Designing a minibinder against a MerR type regulator

The site on this MerR type regulator from Bacillaceae poses a mixed chemical problem. Hydrophobic side chains lie among carboxylates, arginines and exposed strand backbone, so a binder must cover the greasy patches while offering partners to the polar groups it removes from water.

Target sequence: ATLSLGLLETSNQGLDEEHQENEFEQITDAVNTFIYSIYDVRDDNREERQKDAELVVTKDMMERFFPETEEETTLSMEYRIKDINIYPSVEKESALVVFEGSTVNLNNGQREDNRITVEAFLQNEGEKWIVNDFKQIHAETLGS

Starting binder, 76 residues: PRVIKMSLDDLVMLFAPHFGPDFDHKERKAVISALSSAVKAVADDDDDDDDRTDEQIIRRIKSLAQAIRRRRRRRQ

This is the structural model for those sequences.
Amino acid sequence: ATLSLGLLETSNQGLDEEHQENEFEQITDAVNTFIYSIYDVRDDNREERQKDAELVVTKDMMERFFPETEEETTLSMEYRIKDINIYPSVEKESALVVFEGSTVNLNNGQREDNRITVEAFLQNEGEKWIVNDFKQIHAETLGS
Amino acid sequence: PRVIKMSLDDLVMLFAPHFGPDFDHKERKAVISALSSAVKAVADDDDDDDDRTDEQIIRRIKSLAQAIRRRRRRRQ
């Protein structure tokens, strides 16, 4: 069988396109990382979420969600993002996010499915887009 | 693992759907303060009697969410 070279799996297309003006994709990637960092609460992932958020949000946002002194608790529950859609607007410096996920009780396996709509706001800091605010526009628990 | 460590901010995010739209930062901080008190009360209690501390925390945050929604209706 003839080996196809790396399957041309290429995100590095021979042009320097990831360095170009595809601000649409930059906003989308930053917002995706942001949403996972604050909503995708799972076992043993808080430090990773904090490191991810730090790459894509302002210092004020970091203090808001990951303050240096924070009170902790334990709970046998987690959140699992199942589907996320992001609609960026470079002109508005914002993105609309609609995602579905589940709050899961790990003691008994019960789930609450939900859909959440968020508007994220960003600023351009000299070659990258950074989230500087967000608001939850709508949140609903879905039926079974 | 059966138990997940999280901040109180994380706990509020787990229950985001229960707070409805327009849940602002001021309301969020008030909820966190109320949760801090409730979590301390549960932790100081005898956990051996009632391995249901999760249920107590869950009930409290849902009650807080209902209270927030009730206050919003009065402001309208």

The binder's short strand pairs with the backbone of target T73 and L75. Its first helix meets target I38, Y39, F65 and M77, its second reaches target R64 and E71, and its third rests against target L75 and M77. All structures and binding effects described here come from computation, not from experiment. Each variant applies one or more swaps to the baseline, the best design so far.

1. For M6K/S36Y/D54Y, predicted binding shows a large loss relative to the baseline. Binder M6 and D54 originally lie against target L75, while binder S36 hydrogen-bonds to target E71. The variant cannot be placed reliably on the target. A charge beside the leucine or crowding by the tyrosines could be responsible, but the effects cannot be separated.

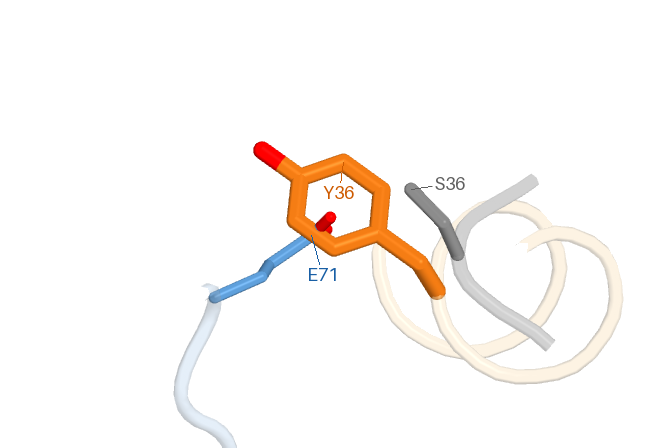
S36Y near target E71, with the variant laid onto the earlier pose, the old side chain gray, the new one orange and the target's residues blue. Only one of the repeated predictions is pictured each time, with dashes for its possible hydrogen bonds; only those that persist from model to model count as bonds in the text.

2. Computed for M6L: essentially unaltered binding, so the baseline stays. This strand position keeps its backbone hydrogen bond to target T73 but stops touching target L75, while binder R2 gains a salt bridge to target D43. Another hydrophobic side chain of similar size apparently serves as well as methionine.

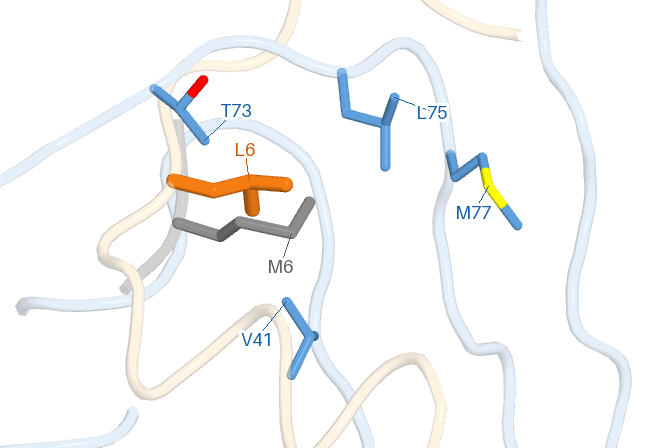
M6L among target V41, T73, L75 and M77.

3. The K62L variant brings no predicted gain or loss and is set aside. Leucine removes a salt bridge between the third helix and target E112, while another appears between binder K40 and target E71. Either the original pair contributes little or the new one compensates.

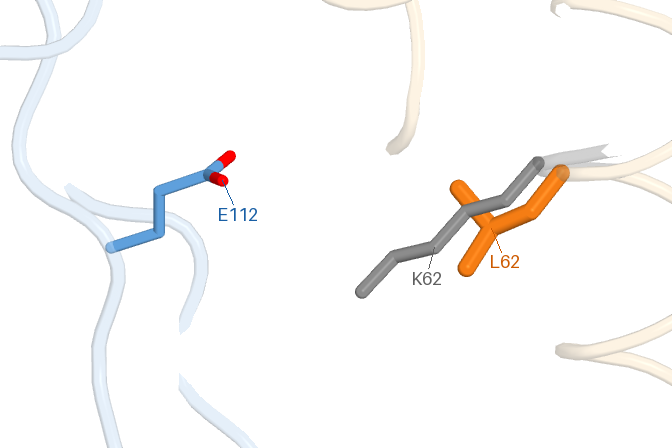
K62L beside target E112.

4. The K5S/D10F/D54S variant should bind less tightly than the baseline. Binder S5 gains a hydrogen bond to target E72, but F10 exchanges a salt bridge with target R49 for contact with target Y39, and binder S54 lacks the hydrogen bond to target N107. The lost polar pairings may outweigh the added aromatic surface.

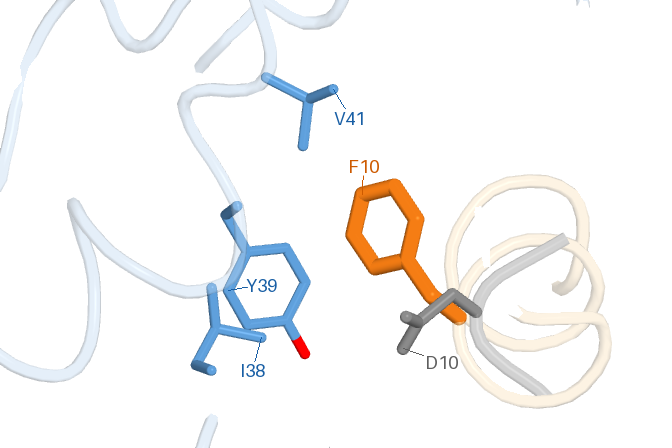
D10F with target I38, Y39 and V41, the old binder laid onto the new pose.

5. Computationally, the binder carrying P21F compares unfavorably with the baseline. Either loop residue only grazes target Q136, although binder H25 now loses contact with target R64. Proline restricts backbone rotation, so its value may lie in shaping the loop.

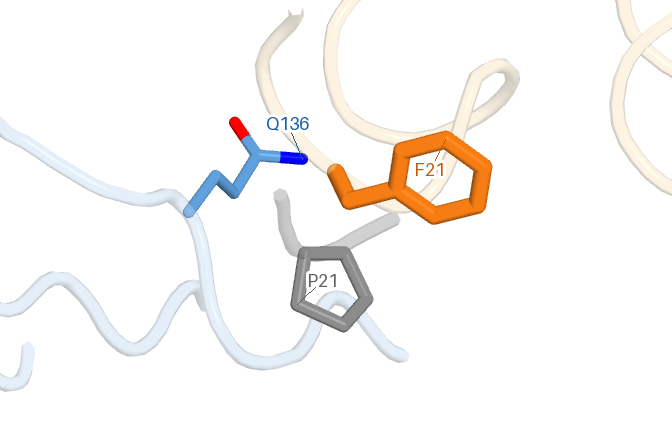
P21F near target Q136, the old binder laid onto the new pose.

6. With R2W/A16N/G20S, the binder is expected to bind far less tightly. The original residues all hydrogen-bond through their backbones, R2 to target S76, and A16 and G20 to target Q136. New side chains could disturb those bonds through crowding or altered backbone angles, but no dependable pose emerges to test this.

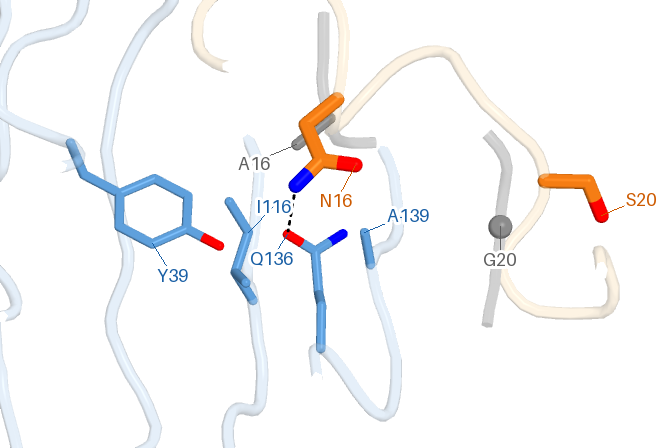
A16N and G20S with target Y39, I116, Q136 and A139.

7. When binding is modelled for R2E/I4M/M6E, the result is a large loss. In the baseline, binder I4 and M6 pair with the target strand and lean on target D43 and L75, respectively. The variant's placement is uncertain. Its new carboxylates plausibly suit neither the acidic nor the hydrophobic neighbor, though I4M may also contribute.

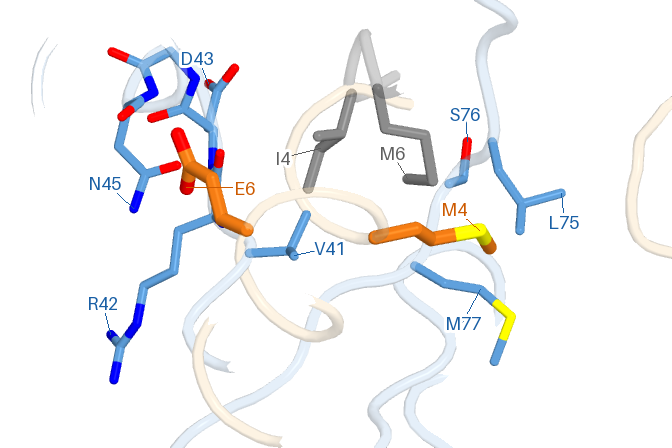
I4M and M6E laid onto the earlier pose, near target V41 to N45 and L75 to M77.

8. Computed for R2K/H18Y/H25E: about the same binding, and the swaps are not kept. Binder K2 forms a salt bridge with target D43, binder E25 forms one with target R64, and binder Y18 preserves the hydrogen bond to target E112. Added charge pairs need not help, perhaps because their attraction only repays the cost of shedding water.

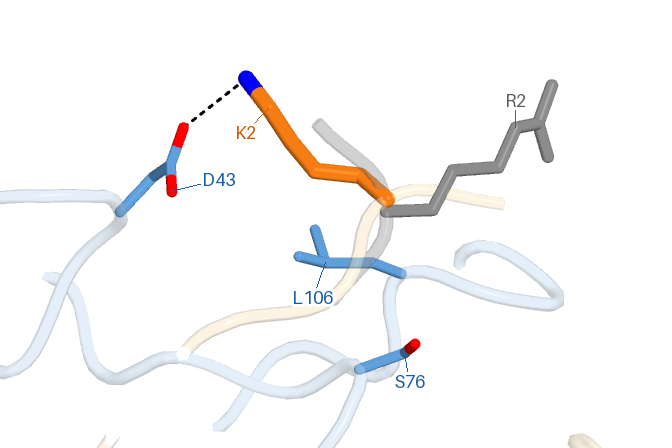
R2K with target D43, S76 and L106.

9. The A16L variant is dropped, as it is predicted to bind worse. Leucine in the first helix touches target Y39 and Q136, but alanine's backbone hydrogen bond to Q136 disappears. The larger side chain probably hinders the close approach that bond needs.

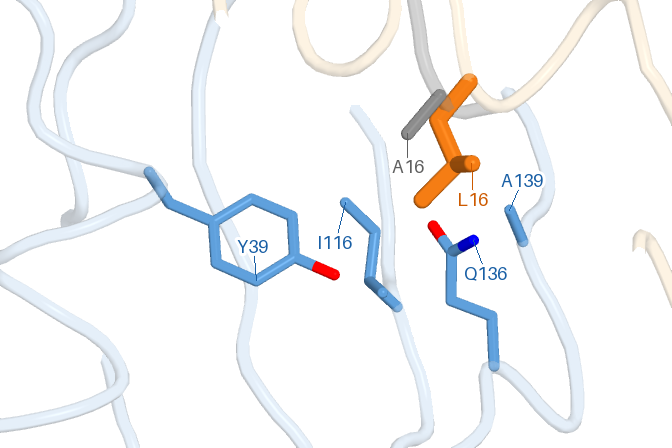
A16L among target Y39, I116, Q136 and A139.

10. The I4F/M6A/D22F variant should bind much less tightly than the baseline. Binder F4 loses backbone pairing with target L75, binder A6 no longer reaches that leucine, and binder F22 loses backbone pairing with target Q136. Both the strand and the loop appear loosened, so no single swap can be blamed.

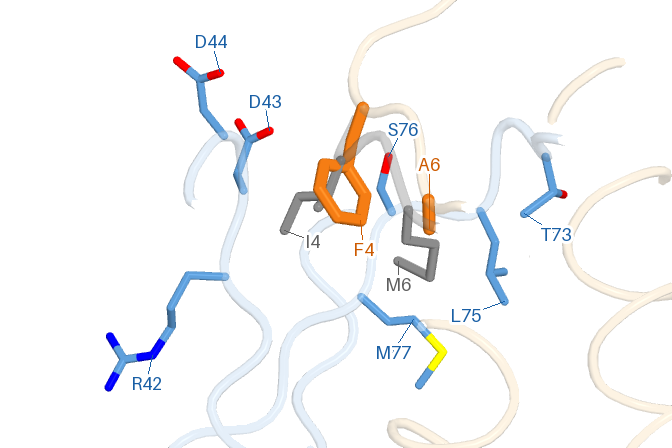
I4F and M6A near target R42 to D44, T73 and L75 to M77.

11. Computationally, the binder carrying V3P binds comparably to the baseline, which stands. Valine's contact with target T74 fades to a light touch, while binder P1 settles against target N107. The side chain just before the strand seems to contribute little.

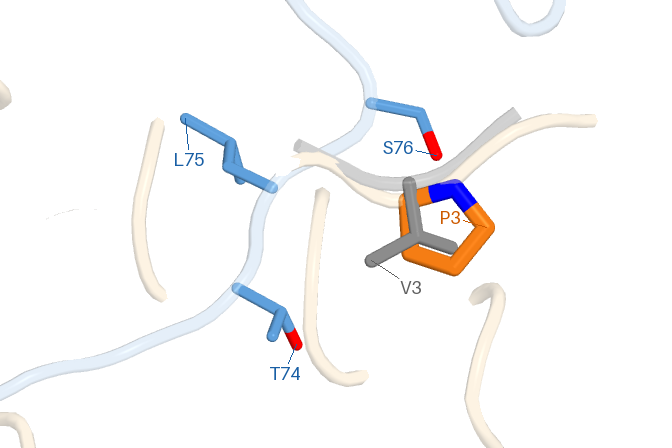
V3P beside target T74, L75 and S76.

12. With A43R, the binder is expected to bind more tightly, and this becomes the baseline. Alanine in the second helix has no lasting target contact, whereas arginine hydrogen-bonds to both the side chain and backbone of target T74. Its length and hydrogen-bond donors likely let it engage polar groups that alanine cannot reach. Binder R2 also gains a salt bridge to target D43.

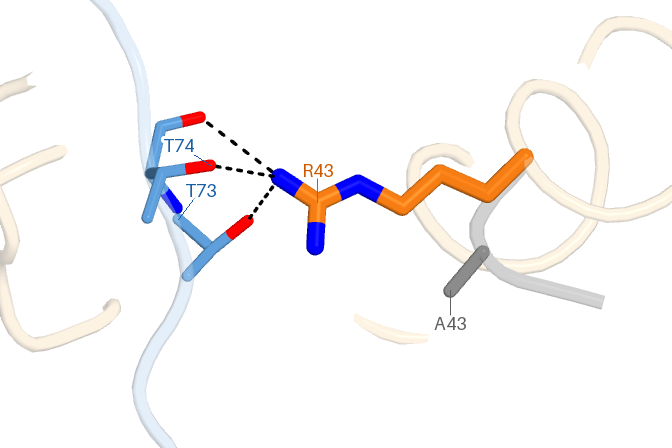
A43R with target T73 and T74.

13. For D10N/L11F/D54E, predicted binding falls far below the new baseline. Binder D10 had formed salt bridges with target R46 and R49, binder L11 had brushed target T73 and L75, and binder D54 had hydrogen-bonded to target S76 and N107. With no trustworthy pose for the variant, lost charge pairing and excess bulk remain conjectures.

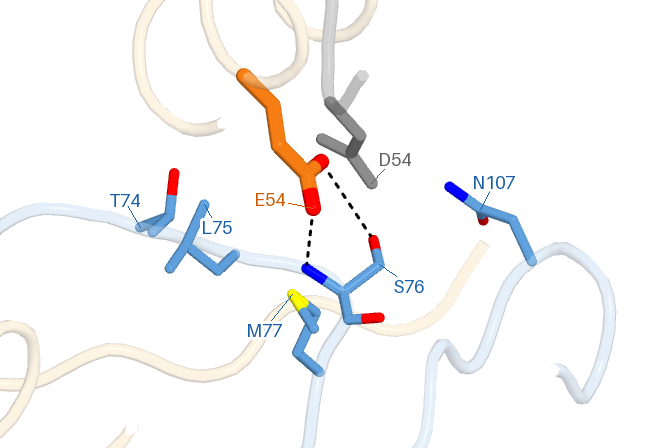
D54E near target T74 to M77 and N107.

14. Computed for L14I: weaker binding. In the first helix, isoleucine keeps contact with target M77 and E78 and adds target V41 and a backbone hydrogen bond to target T103, but gives up target Y79. Binder M6 and F15 also lose contact with target L75. Branching nearer the backbone seems to unsettle the surrounding hydrophobic fit.

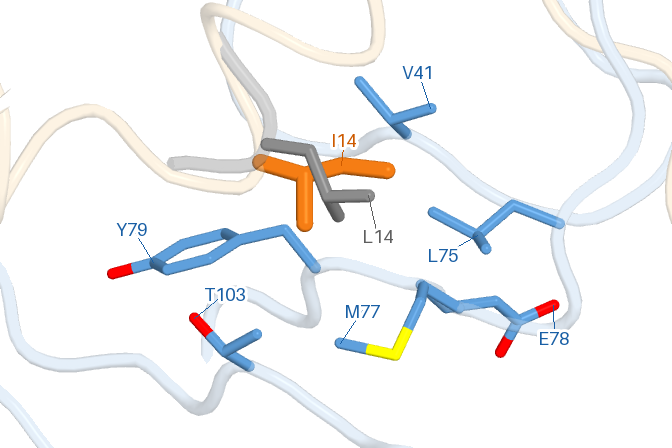
L14I among target V41, L75, M77, E78, Y79 and T103.

15. The D9N/D54N/I61V variant is a keeper, predicted to bind better, and its swaps join A43R in the baseline. Binder residue 9 shifts from target P67 to F65. Binder N54 keeps its hydrogen bond to the backbone of target S76 and now simply rests against target N107, while binder E55 gains a hydrogen bond to target N105. Binder residue 61 stays out of steady contact. Removing negative charge near an acidic target may help, although no swap is tested alone.

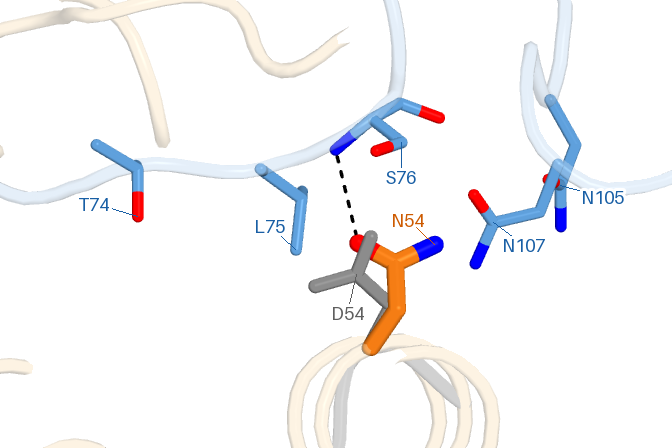
D54N with target T74, L75, S76, N105 and N107.

16. The S7F/D22N/K40P variant should bind less tightly than this baseline. Binder F7 replaces a hydrogen bond to target E70 with a ring amid charged target R46, E70 and E72. Binder N22 loses contact with target F134 and K135. Proline may also distort the second helix, where binder R43 loses its bond to the backbone of target T74.

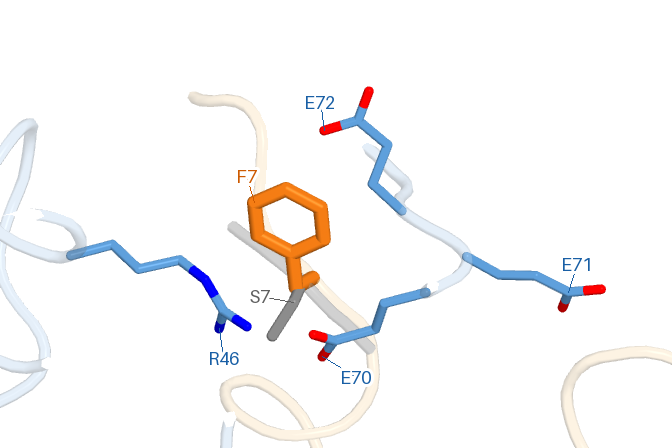
S7F among target R46, E70, E71 and E72.

17. Computationally, the binder carrying H25E binds less favorably than the baseline. Glutamate still touches target R64, but without the salt bridge seen in variant 8, and binder L14 and A16 lose contact with target V41 and Y39, respectively. A swap tolerated in one combination can evidently cost something in another setting.

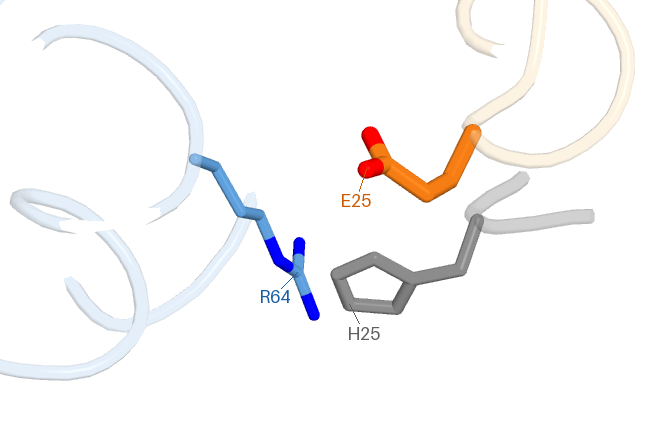
H25E beside target R64, the old binder laid onto the new pose.

18. With P1N/D22V/S63E, the binder is expected to bind less tightly. Binder N1 scarcely reaches target N107, and binder V22 bonds to the backbone of target Q136 but leaves target F134 and K135. Binder residue 63 has no stable target partner in either form. Reduced packing at the terminus and loop is a possible cause.

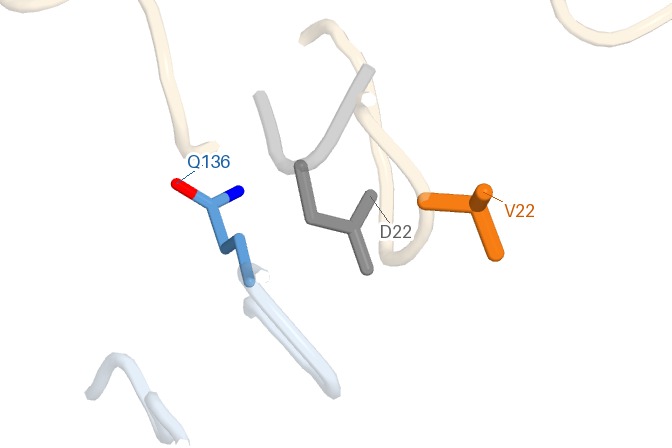
D22V near target Q136, the old binder laid onto the new pose.

19. When binding is modelled for D24T, the result is a loss relative to the baseline. Neither loop residue holds a target contact, so direct interactions do not explain it. Nearby, binder P21 and D22 lose packing against target Q136 and F134, respectively, suggesting a change in loop shape.

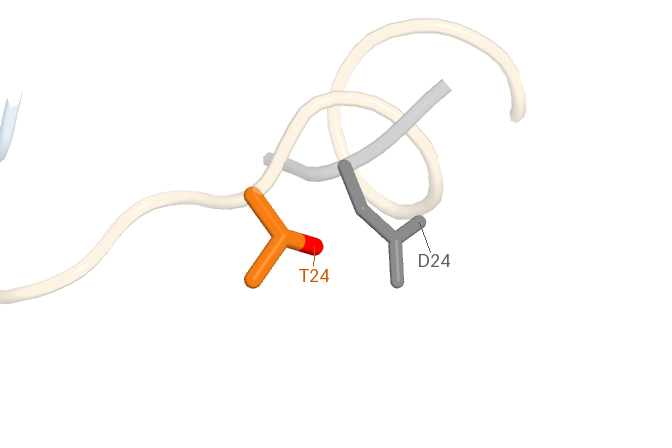
D24T, the old binder laid onto the new pose, with no target residue close enough to draw.

The best design overall is variant 15, which carries D9N/A43R/D54N/I61V. It is predicted to bind far better than the starting design, and its interface is modelled with confidence.

Final sequence: PRVIKMSLNDLVMLFAPHFGPDFDHKERKAVISALSSAVKAVRDDDDDDDDRTNEQIIRRVKSLAQAIRRRRRRRQ

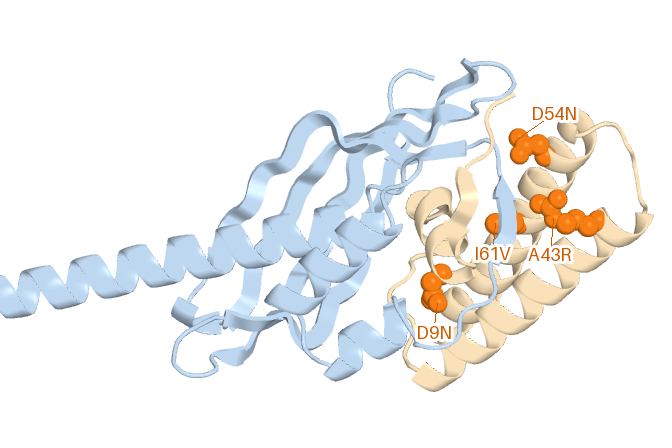
The final complex, with the target pale blue, the binder pale orange and side chains that differ from the start shown as orange spheres.

The predictions favor a binder that pairs its backbone with target E71, T73 and L75 and surrounds that pairing with well-fitted hydrophobic side chains. On the binder, this means isoleucine at 4, methionine or leucine at 6, and leucine in preference to isoleucine at 14, with a small residue at 16. Binder M13, F15, I57 and I58 supply further packing, though no swap tests them.

Around this core, the predictions favor binder arginine at 43 to reach target T74, and aspartate at 10 facing target R46 and R49. Neutral amides at binder 9 and 54 are favored as a set with valine at 61. The binder loop near target Q136 fares best with P21, D22 and D24 intact, followed by H25. Extra bulk at binder 16 is best avoided, as are, on the less certain evidence of combined swaps, charge at 6 and aromatic rings at 4, 7, 10 or 54. Added salt bridges do not by themselves ensure a predicted gain, and new contacts appear most useful when they leave the existing backbone pairing and hydrophobic fit undisturbed.